# Minibinder swaps against a CinA C-terminal domain-containing protein

Target, from Saccharomycetales: MAFPPEDITQIVLEIATILRTRKQTLAVSEAACGGLISAYLVSVPGASDFYIGGKLLYSMKTRLKLSGWSENEINNYMGPSEQVALKLARTTKYELGSTFVLSETGFAGPSTALHLKKKNDDDDDDDDDIKHDNESDGVGTVYIGLSGPNGDSSTNYHTGKSDRNVNMSEFAKLGLQFLLEQLQLQK

Starting binder: QVLSDEEFDRLIRKLLLRYYFALKHGEDPHSMSDEEVEELAKKYSEEELEEIVREMTRFFDDYMV

This is the structural model for those sequences.
């Protein structure tokens, strides 16, 4: 099994060529991808020419503690979104000083139903389970942020899949594709 | 980062309980006041609240990444 996959290898080689030619640098803020974006980038020999580092902010507590969130922003946090992706990109760019930061946050799945004990109340017919099986609303969704010298951009993608491993790989590929597209639009 | 570890942990706990109660009632977490969360929490023992916090922590960490 090739690492990276052939299609991703071509994407990261093109990114590397552009960044090296322009003498620009890249950092990454990852969450649902588990570090795959950074791993794909550093697989390019001589990656130190453009890749400087990043953050893997897997748990919610780590993400909110290490990304410069104000008390009000923490109070309003509702999980992955384009606004969160942009926040992660901006704070990482401020901290690391790269030309670009690529960020991601999302729902790799497969979803977990919440099973909590029935509360101590008067309701005779209460269903104790809280279902959050959100395939139509969330699973397979990734939010990508990019902070750069000409401003910030963001997007979202929906894979239509529920397999966690498949989604992790797809999210990393989609994030790198977005970065490449944005680099090709900028001179 | 001006928040102490204790202040930060209090905010996280509040976030988790608010989200849980909103999900349970089919409401937007942003629509719940701190007073609403406190009143709803009174219906639970401390042990039940800690179980809710643990389950919501796992939910956010595994799903809302």
């Amino acid at each position: 099994m090739a690492f990276p996959p052939e299609d991703i290898t071509q994407i990261v080689l093109e990114i590397a060529t552009i960044l090296r030619t322009r003498k620009q640098t890249l950092a990454v803020s990852e969450a649902a991808c588990g570090g795959l974006i950074s791993a794909y980038l550093v697989s390019v020999p001589g990656a130190s020419d453009f890749y400087i580092g990043g953050k893997l902010l897997y748990s919610m507590k780590t993400r909110l503690k290490l990304s410069g969130w104000s008390e009000n922003e923490i109070n309003n946090y509702m999980g992955p979104s384009e606004q969160v992706a942009l926040k992660l990109a901006r704070t990482t760019k401020y901290e690391l000083g790269s030309t670009f930061v690529l960020s991601e946050t999302g729902f790799a799945g497969p979803s977990t139903a919440l099973h909590l004990k029935k509360k101590n109340d008067d309701d005779d017919d209460d269903d104790d389970d809280i279902k959050h099986d959100n395939e139509s609303d969330g699973v397979g969704t990734v939010y990508i942020g990019l902070s750069g010298p000409n401003g910030d951009s963001s997007t979202n993608y929906h894979t239509g899949k529920s397999d966690r491993n498949v989604n992790m790989s797809e999210f990393a590929k989609l994030g790198l594709q977005f970065l490449l597209e944005q680099l090709q639009l900028q001179k | 980062q001006v928040l102490s570890d204790e202040e930060f942990d209090r905010l996280i706990r509040k976030l988790l309980l608010r989200y849980y109660f909103a999900l349970k009632h089919g409401e937007d977490p942003h629509s719940m006041s701190d007073e609403e969360v406190e009143e709803l929490a009174k219906k639970y023992s401390e042990e039940e609240l800690e179980e809710i916090v643990r389950e919501m922590t796992r939910f956010f960490d595994d799903y809302m990444v």

Every structure and binding outcome here is a computational prediction, not a measurement.

## Step 1: E7T + K14M + D62E

If the binder takes on E7T + K14M + D62E, its predicted engagement with the target improves, and this becomes the running best. In helix 3, E62 keeps the backbone hydrogen bond to target R164 and adds a salt bridge, plausibly through its longer reach. Neither T7 nor M14, in helix 1, makes a steady contact.

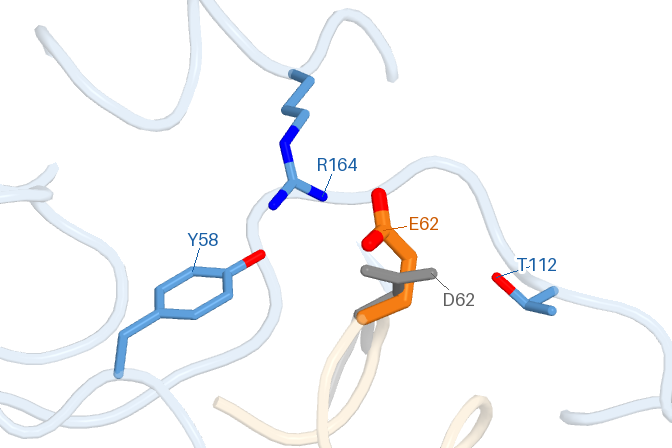
D62E with target Y58, T112 and R164; close-ups show old side chains in gray, new ones in orange and target residues in blue. The close-ups each come from a single predicted structure, whose polar contacts are dashed; only those that persist from model to model count as bonds in the text.

## Step 2: L3N + E55H + Y63V

Judged against the running best, the L3N + E55H + Y63V variant's predicted hold is neither firmer nor looser, so it is set aside. Binder position 63 trades its ring contacts around target F107 and V139 for T112 and L114, and N3 leaves target E71. H55 may compensate by packing along target L114–L116 and hydrogen-bonding to the L114 backbone.

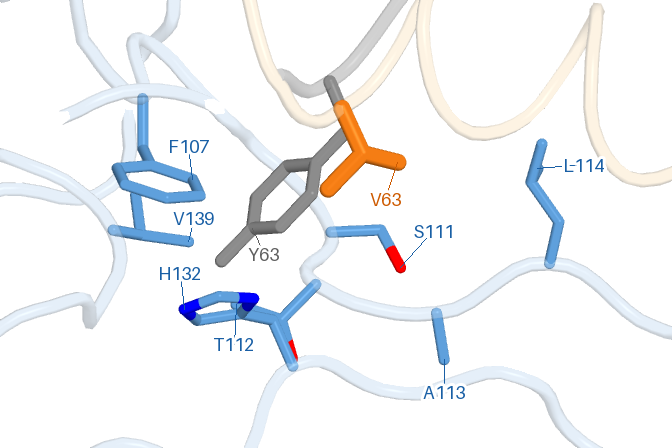
Y63V with target F107, T112, L114 and V139.

## Step 3: E55I + M56L + F60V

With E55I + M56L + F60V, all in helix 3, the binder is predicted to bind about as before, and the running best stands. I55 packs against target L116, while L56 keeps target L114. The smaller V60 retains target M60 but loses Y77, so gains and losses may cancel.

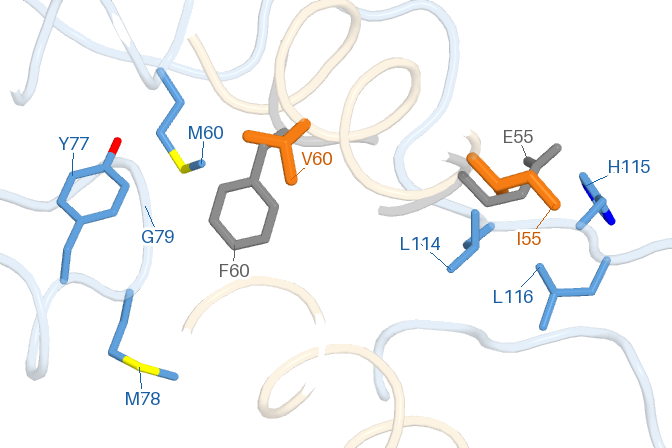
F60V and E55I with target M60, Y77 and L116.

## Step 4: D5Q + K24H + D61F

Modeling suggests that, upon D5Q + K24H + D61F, the binder loses much affinity, so the swaps are dropped. Q5 reduces a salt bridge with target K65 to a hydrogen bond, and H24 lies against target K118 and I130. F61 cannot hydrogen-bond to the target M60 backbone as aspartate does, a likely cost. Binder D9 also loses its salt bridge to target K61.

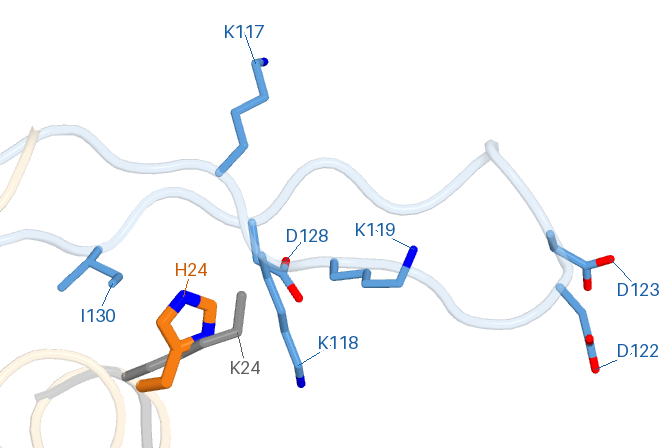
K24H with target K117, K118 and I130.

## Step 5: Q1S + L15V + H30K + V65T

Q1S + L15V + H30K + V65T appears favorable to predicted binding and joins the running best. In helix 1, V15 keeps target Y77 and exchanges M60 for N75, while binder L11 and D34 also pick up that asparagine. This tighter fit may explain the gain. S1 makes no steady contact, K30 keeps target M78, and the terminal T65 reproduces valine's contacts.

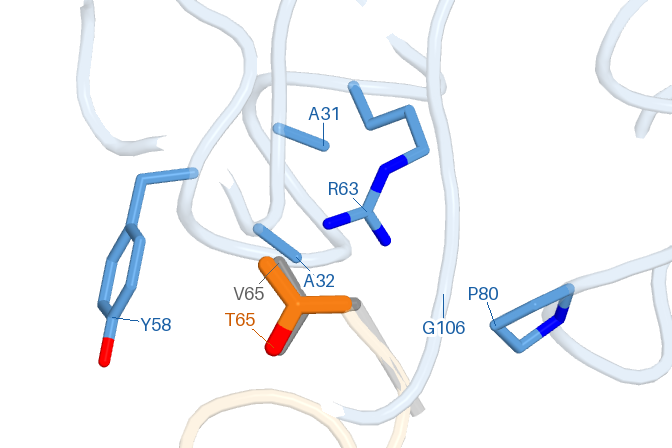
V65T with target A31, A32, Y58, R63 and G106.

## Step 6: R18A + L23M + E55D

R18A + L23M + E55D shifts predicted binding unfavorably and is not kept. A18, in helix 1, cannot supply arginine's hydrogen bond to the target N75 backbone, and the shorter D55 loses target L114. M23 reaches target I130, apparently too little to compensate.

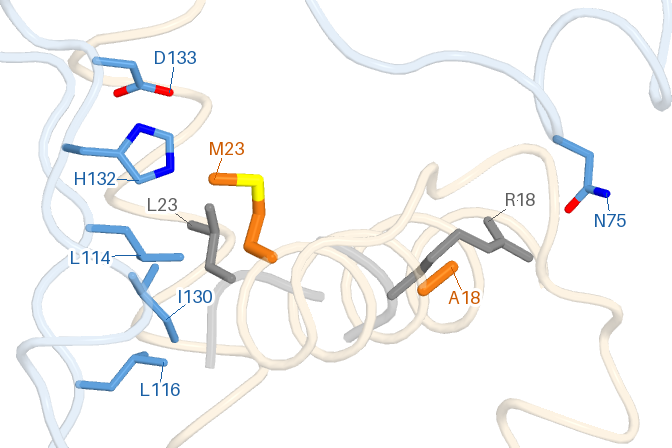
L23M and R18A with target N75, I130 and H132.

## Step 7: P29I + D34S + F59E

If the binder takes on P29I + D34S + F59E, its engagement will likely be impaired, so the running best stays. The loop residue I29 still meets target M78, but S34 in helix 2 loses the hydrogen bond to target N75. E59 replaces a ring resting on target T112 and L114 with a charge, probably a poor match for that leucine.

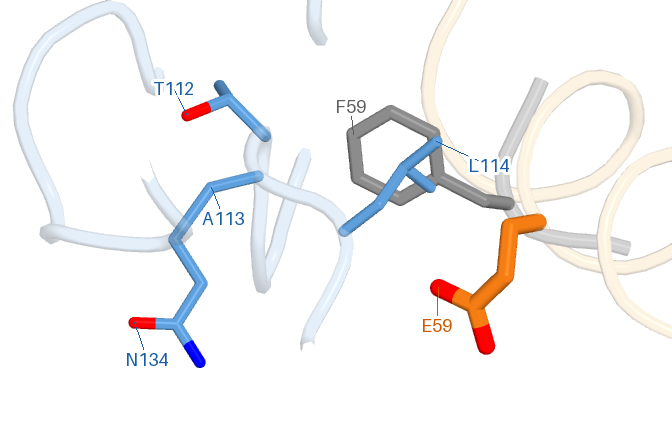
F59E with target T112, A113 and L114.

## Step 8: K24R + F59Y + T65V

Against the running best, the K24R + F59Y + T65V variant's computed hold is about equal, and it is not adopted. R24 adds a hydrogen bond to the target K118 backbone and Y59 adds one to target N134, without evident benefit. Position 65 keeps its backbone bonds to target R63, T105 and G106 with either side chain.

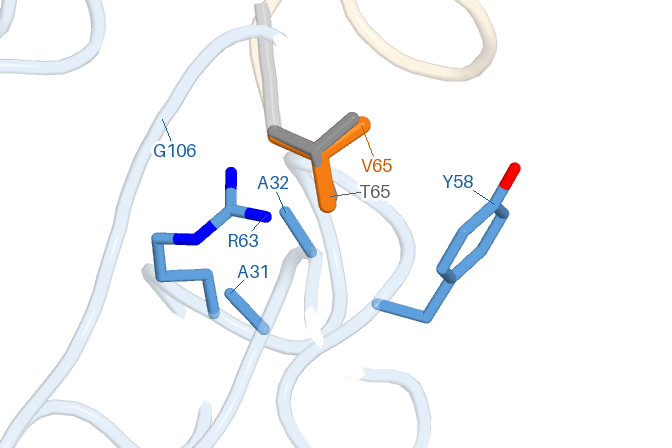
T65V with target A31, A32, Y58, R63 and G106.

## Step 9: R10H + L11Q + R18H + K30E

Carrying R10H + L11Q + R18H + K30E, the binder is predicted to bind less readily, and the swaps are discarded. Q11 offers hydrogen bonds to target E71 and N75 in place of leucine's nonpolar packing. However, binder H18 and D34 make no hydrogen bonds to N75, which may outweigh that. H10 has no steady partner, and E30 stays on target M78.

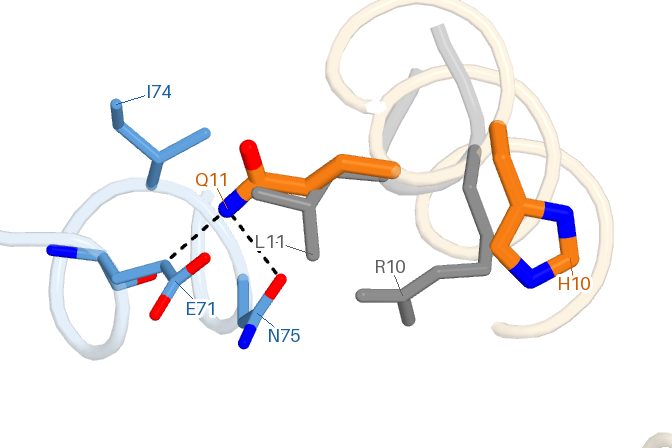
L11Q and R10H with target E71, I74 and N75.

## Step 10: D34N + K43N + T57L

Modeling suggests that, upon D34N + K43N + T57L, the binder retains its affinity, leaving the running best unchanged. N34 preserves the hydrogen bond to target N75, so charge seems unnecessary there. N43 only grazes the target, and L57's new packing on target M60 and K61 brings no net gain.

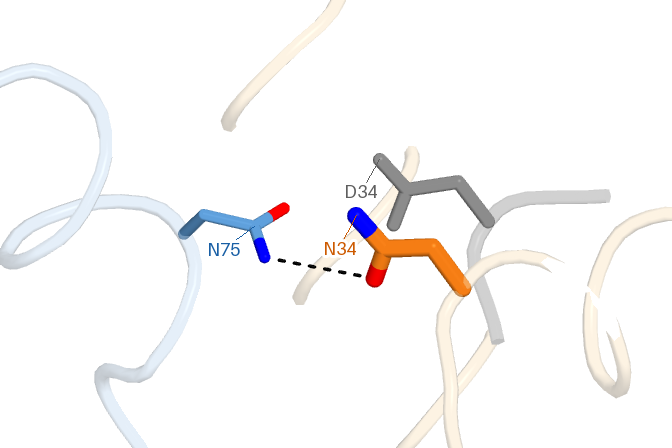
D34N with target N75.

## Step 11: V15D + Y20H + L23Y + Y63A

V15D + Y20H + L23Y + Y63A looks strongly unfavorable to predicted binding and is dropped. D15 loses target Y77, H20 loses target L116, and Y23 finds no steady partner. A63 only brushes the surface that tyrosine covers around target F107. Valine at 63 is tolerated in step 2, so the combined loss of packing is a likelier cause than that ring alone.

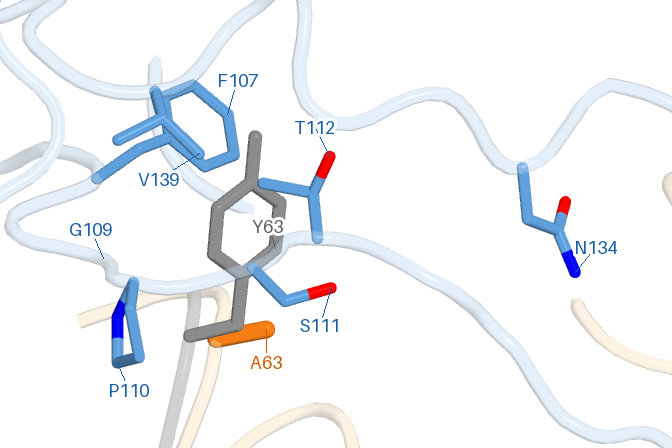
Y63A with target F107, P110, S111 and V139.

## Step 12: Y20Q + K43R + F60Y

Y20Q + K43R + F60Y moves predicted binding in the unfavorable direction and is not carried forward. Q20 still touches target L116, though without an aromatic face, and R43 has no steady contact. Y60 adds a hydrogen bond to the target M78 backbone, but binder Y63 loses target F107, P110 and V139, suggesting a shifted fit.

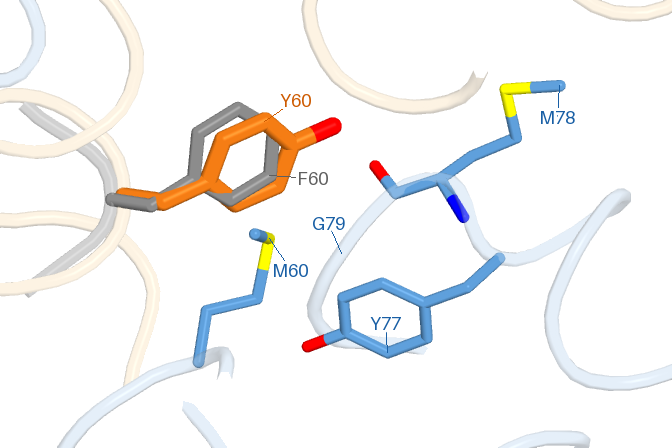
F60Y with target M60, Y77 and M78.

## Step 13: L3I + I12V + F59Y

If the binder takes on L3I + I12V + F59Y, its engagement will likely be enhanced, making this the running best. Y59 keeps target T112 and L114 and now packs against and hydrogen-bonds to H132. I3 stays on target E71, joined by binder T7, while V12 eases away from target M60 and L64. F59Y also appears in the neutral step 8, so its benefit may depend on the accompanying swaps.

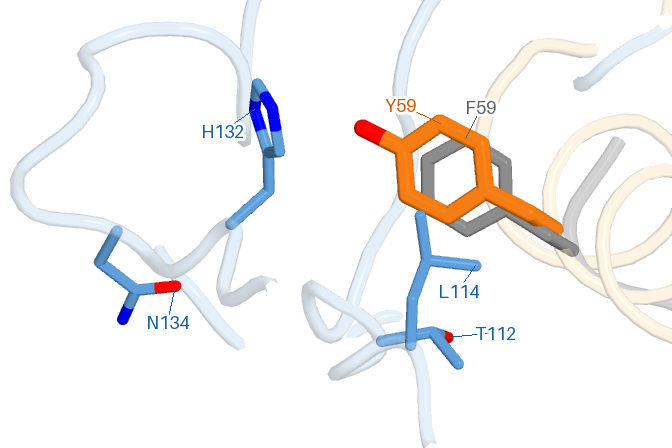
F59Y with target T112, L114 and H132.

## Step 14: V15A + Y20Q + F60L

Judged against the running best, the V15A + Y20Q + F60L variant's predicted hold is far looser, and it is rejected. A15 loses target N75 and Y77, Q20 loses target I130, and L60 loses target Y77 and only skims M60. Removing both of these Y77 partners may matter, since binder F60 gives up that contact in step 3 without a net penalty.

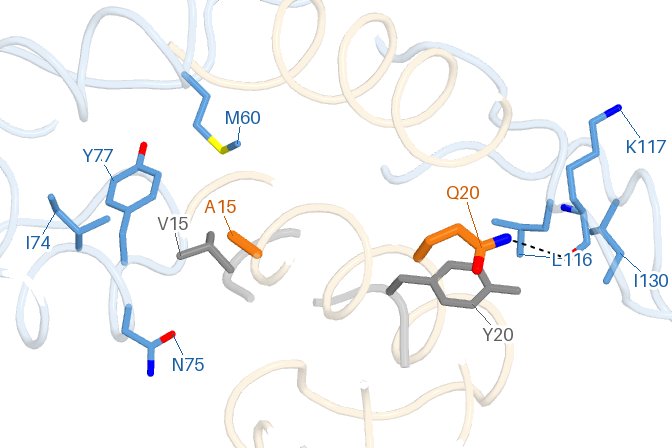
Y20Q and V15A with target N75, Y77, L116 and I130.

## Step 15: L11F + V12A + E55W

With L11F + V12A + E55W, the binder is expected to bind much less readily, so the running best stays. F11 meets the same target residues as leucine, A12 only grazes target M60, and W55 loses target L116. These modest contact changes do not explain so large a drop.

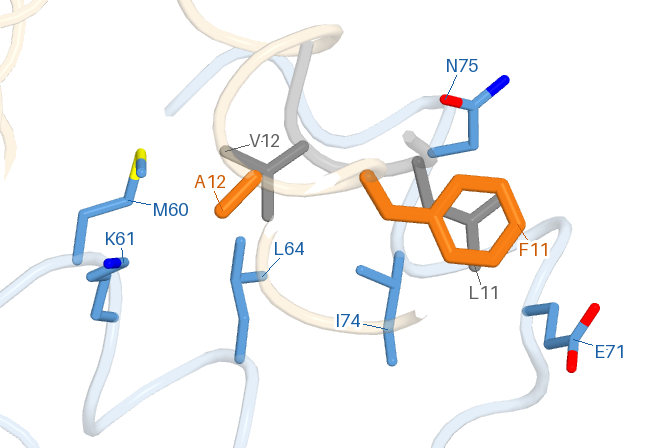
L11F and V12A with target M60, E71, I74 and N75.

## Step 16: R18N + D61L + E62Q + M64V

Modeling suggests that, upon R18N + D61L + E62Q + M64V, the binder loses much affinity, and the swaps are dropped. N18 and L61 lose the hydrogen bonds to the backbones of target N75 and M60, respectively, and neutral Q62 forfeits the salt bridge to target R164. V64 keeps target P80 and F107, so the polar losses are the likelier cause.

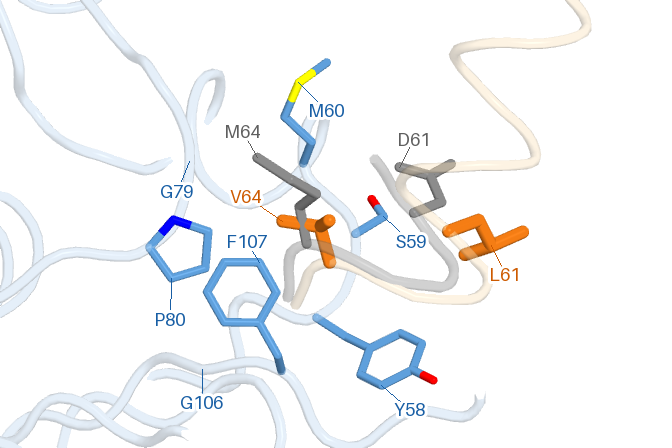
M64V and D61L with target Y58, M60, P80 and F107.

## Final design

The overall best carries the swaps from steps 1, 5 and 13 and is predicted to bind far better than the starting binder.

Final binder: SVISDETFDRLVRMVLLRYYFALKHGEDPKSMSDEEVEELAKKYSEEELEEIVREMTRYFDEYMT

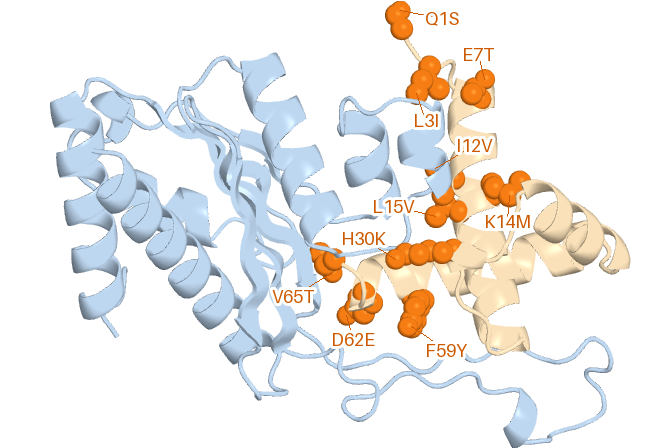
The final complex, with the target in pale blue, the binder in pale orange and side chains that differ from the start as orange spheres.

## What this target wants

Swaps come in groups, so preferences at single positions are inferences. In binder helix 1, the predictions favor leucine at 11 and valine at 15 against target I74, N75 and Y77, arginine at 18 for the N75 backbone, and tyrosine at 20 over target L116. Binder F8 packs against target L64 throughout, though it is never varied. In helix 2, aspartate or asparagine at 34 supplies another hydrogen bond to target N75.

In binder helix 3, they favor an aromatic at 59 over target L114, aspartate at 61 for the target M60 backbone, and glutamate at 62 for target R164. Binder F60 and Y63 provide broad packing, although each can become valine alongside other swaps. Position 65 accepts threonine or valine, apparently anchoring through its backbone.

The predictions argue against replacing binder R18, Y20 or D61, since every variant that does so fares worse. They also discourage alanine or aspartate at 15, a charge at 59, and stripping several packing side chains at once. Extra hydrogen bonds alone do not reliably improve predicted binding.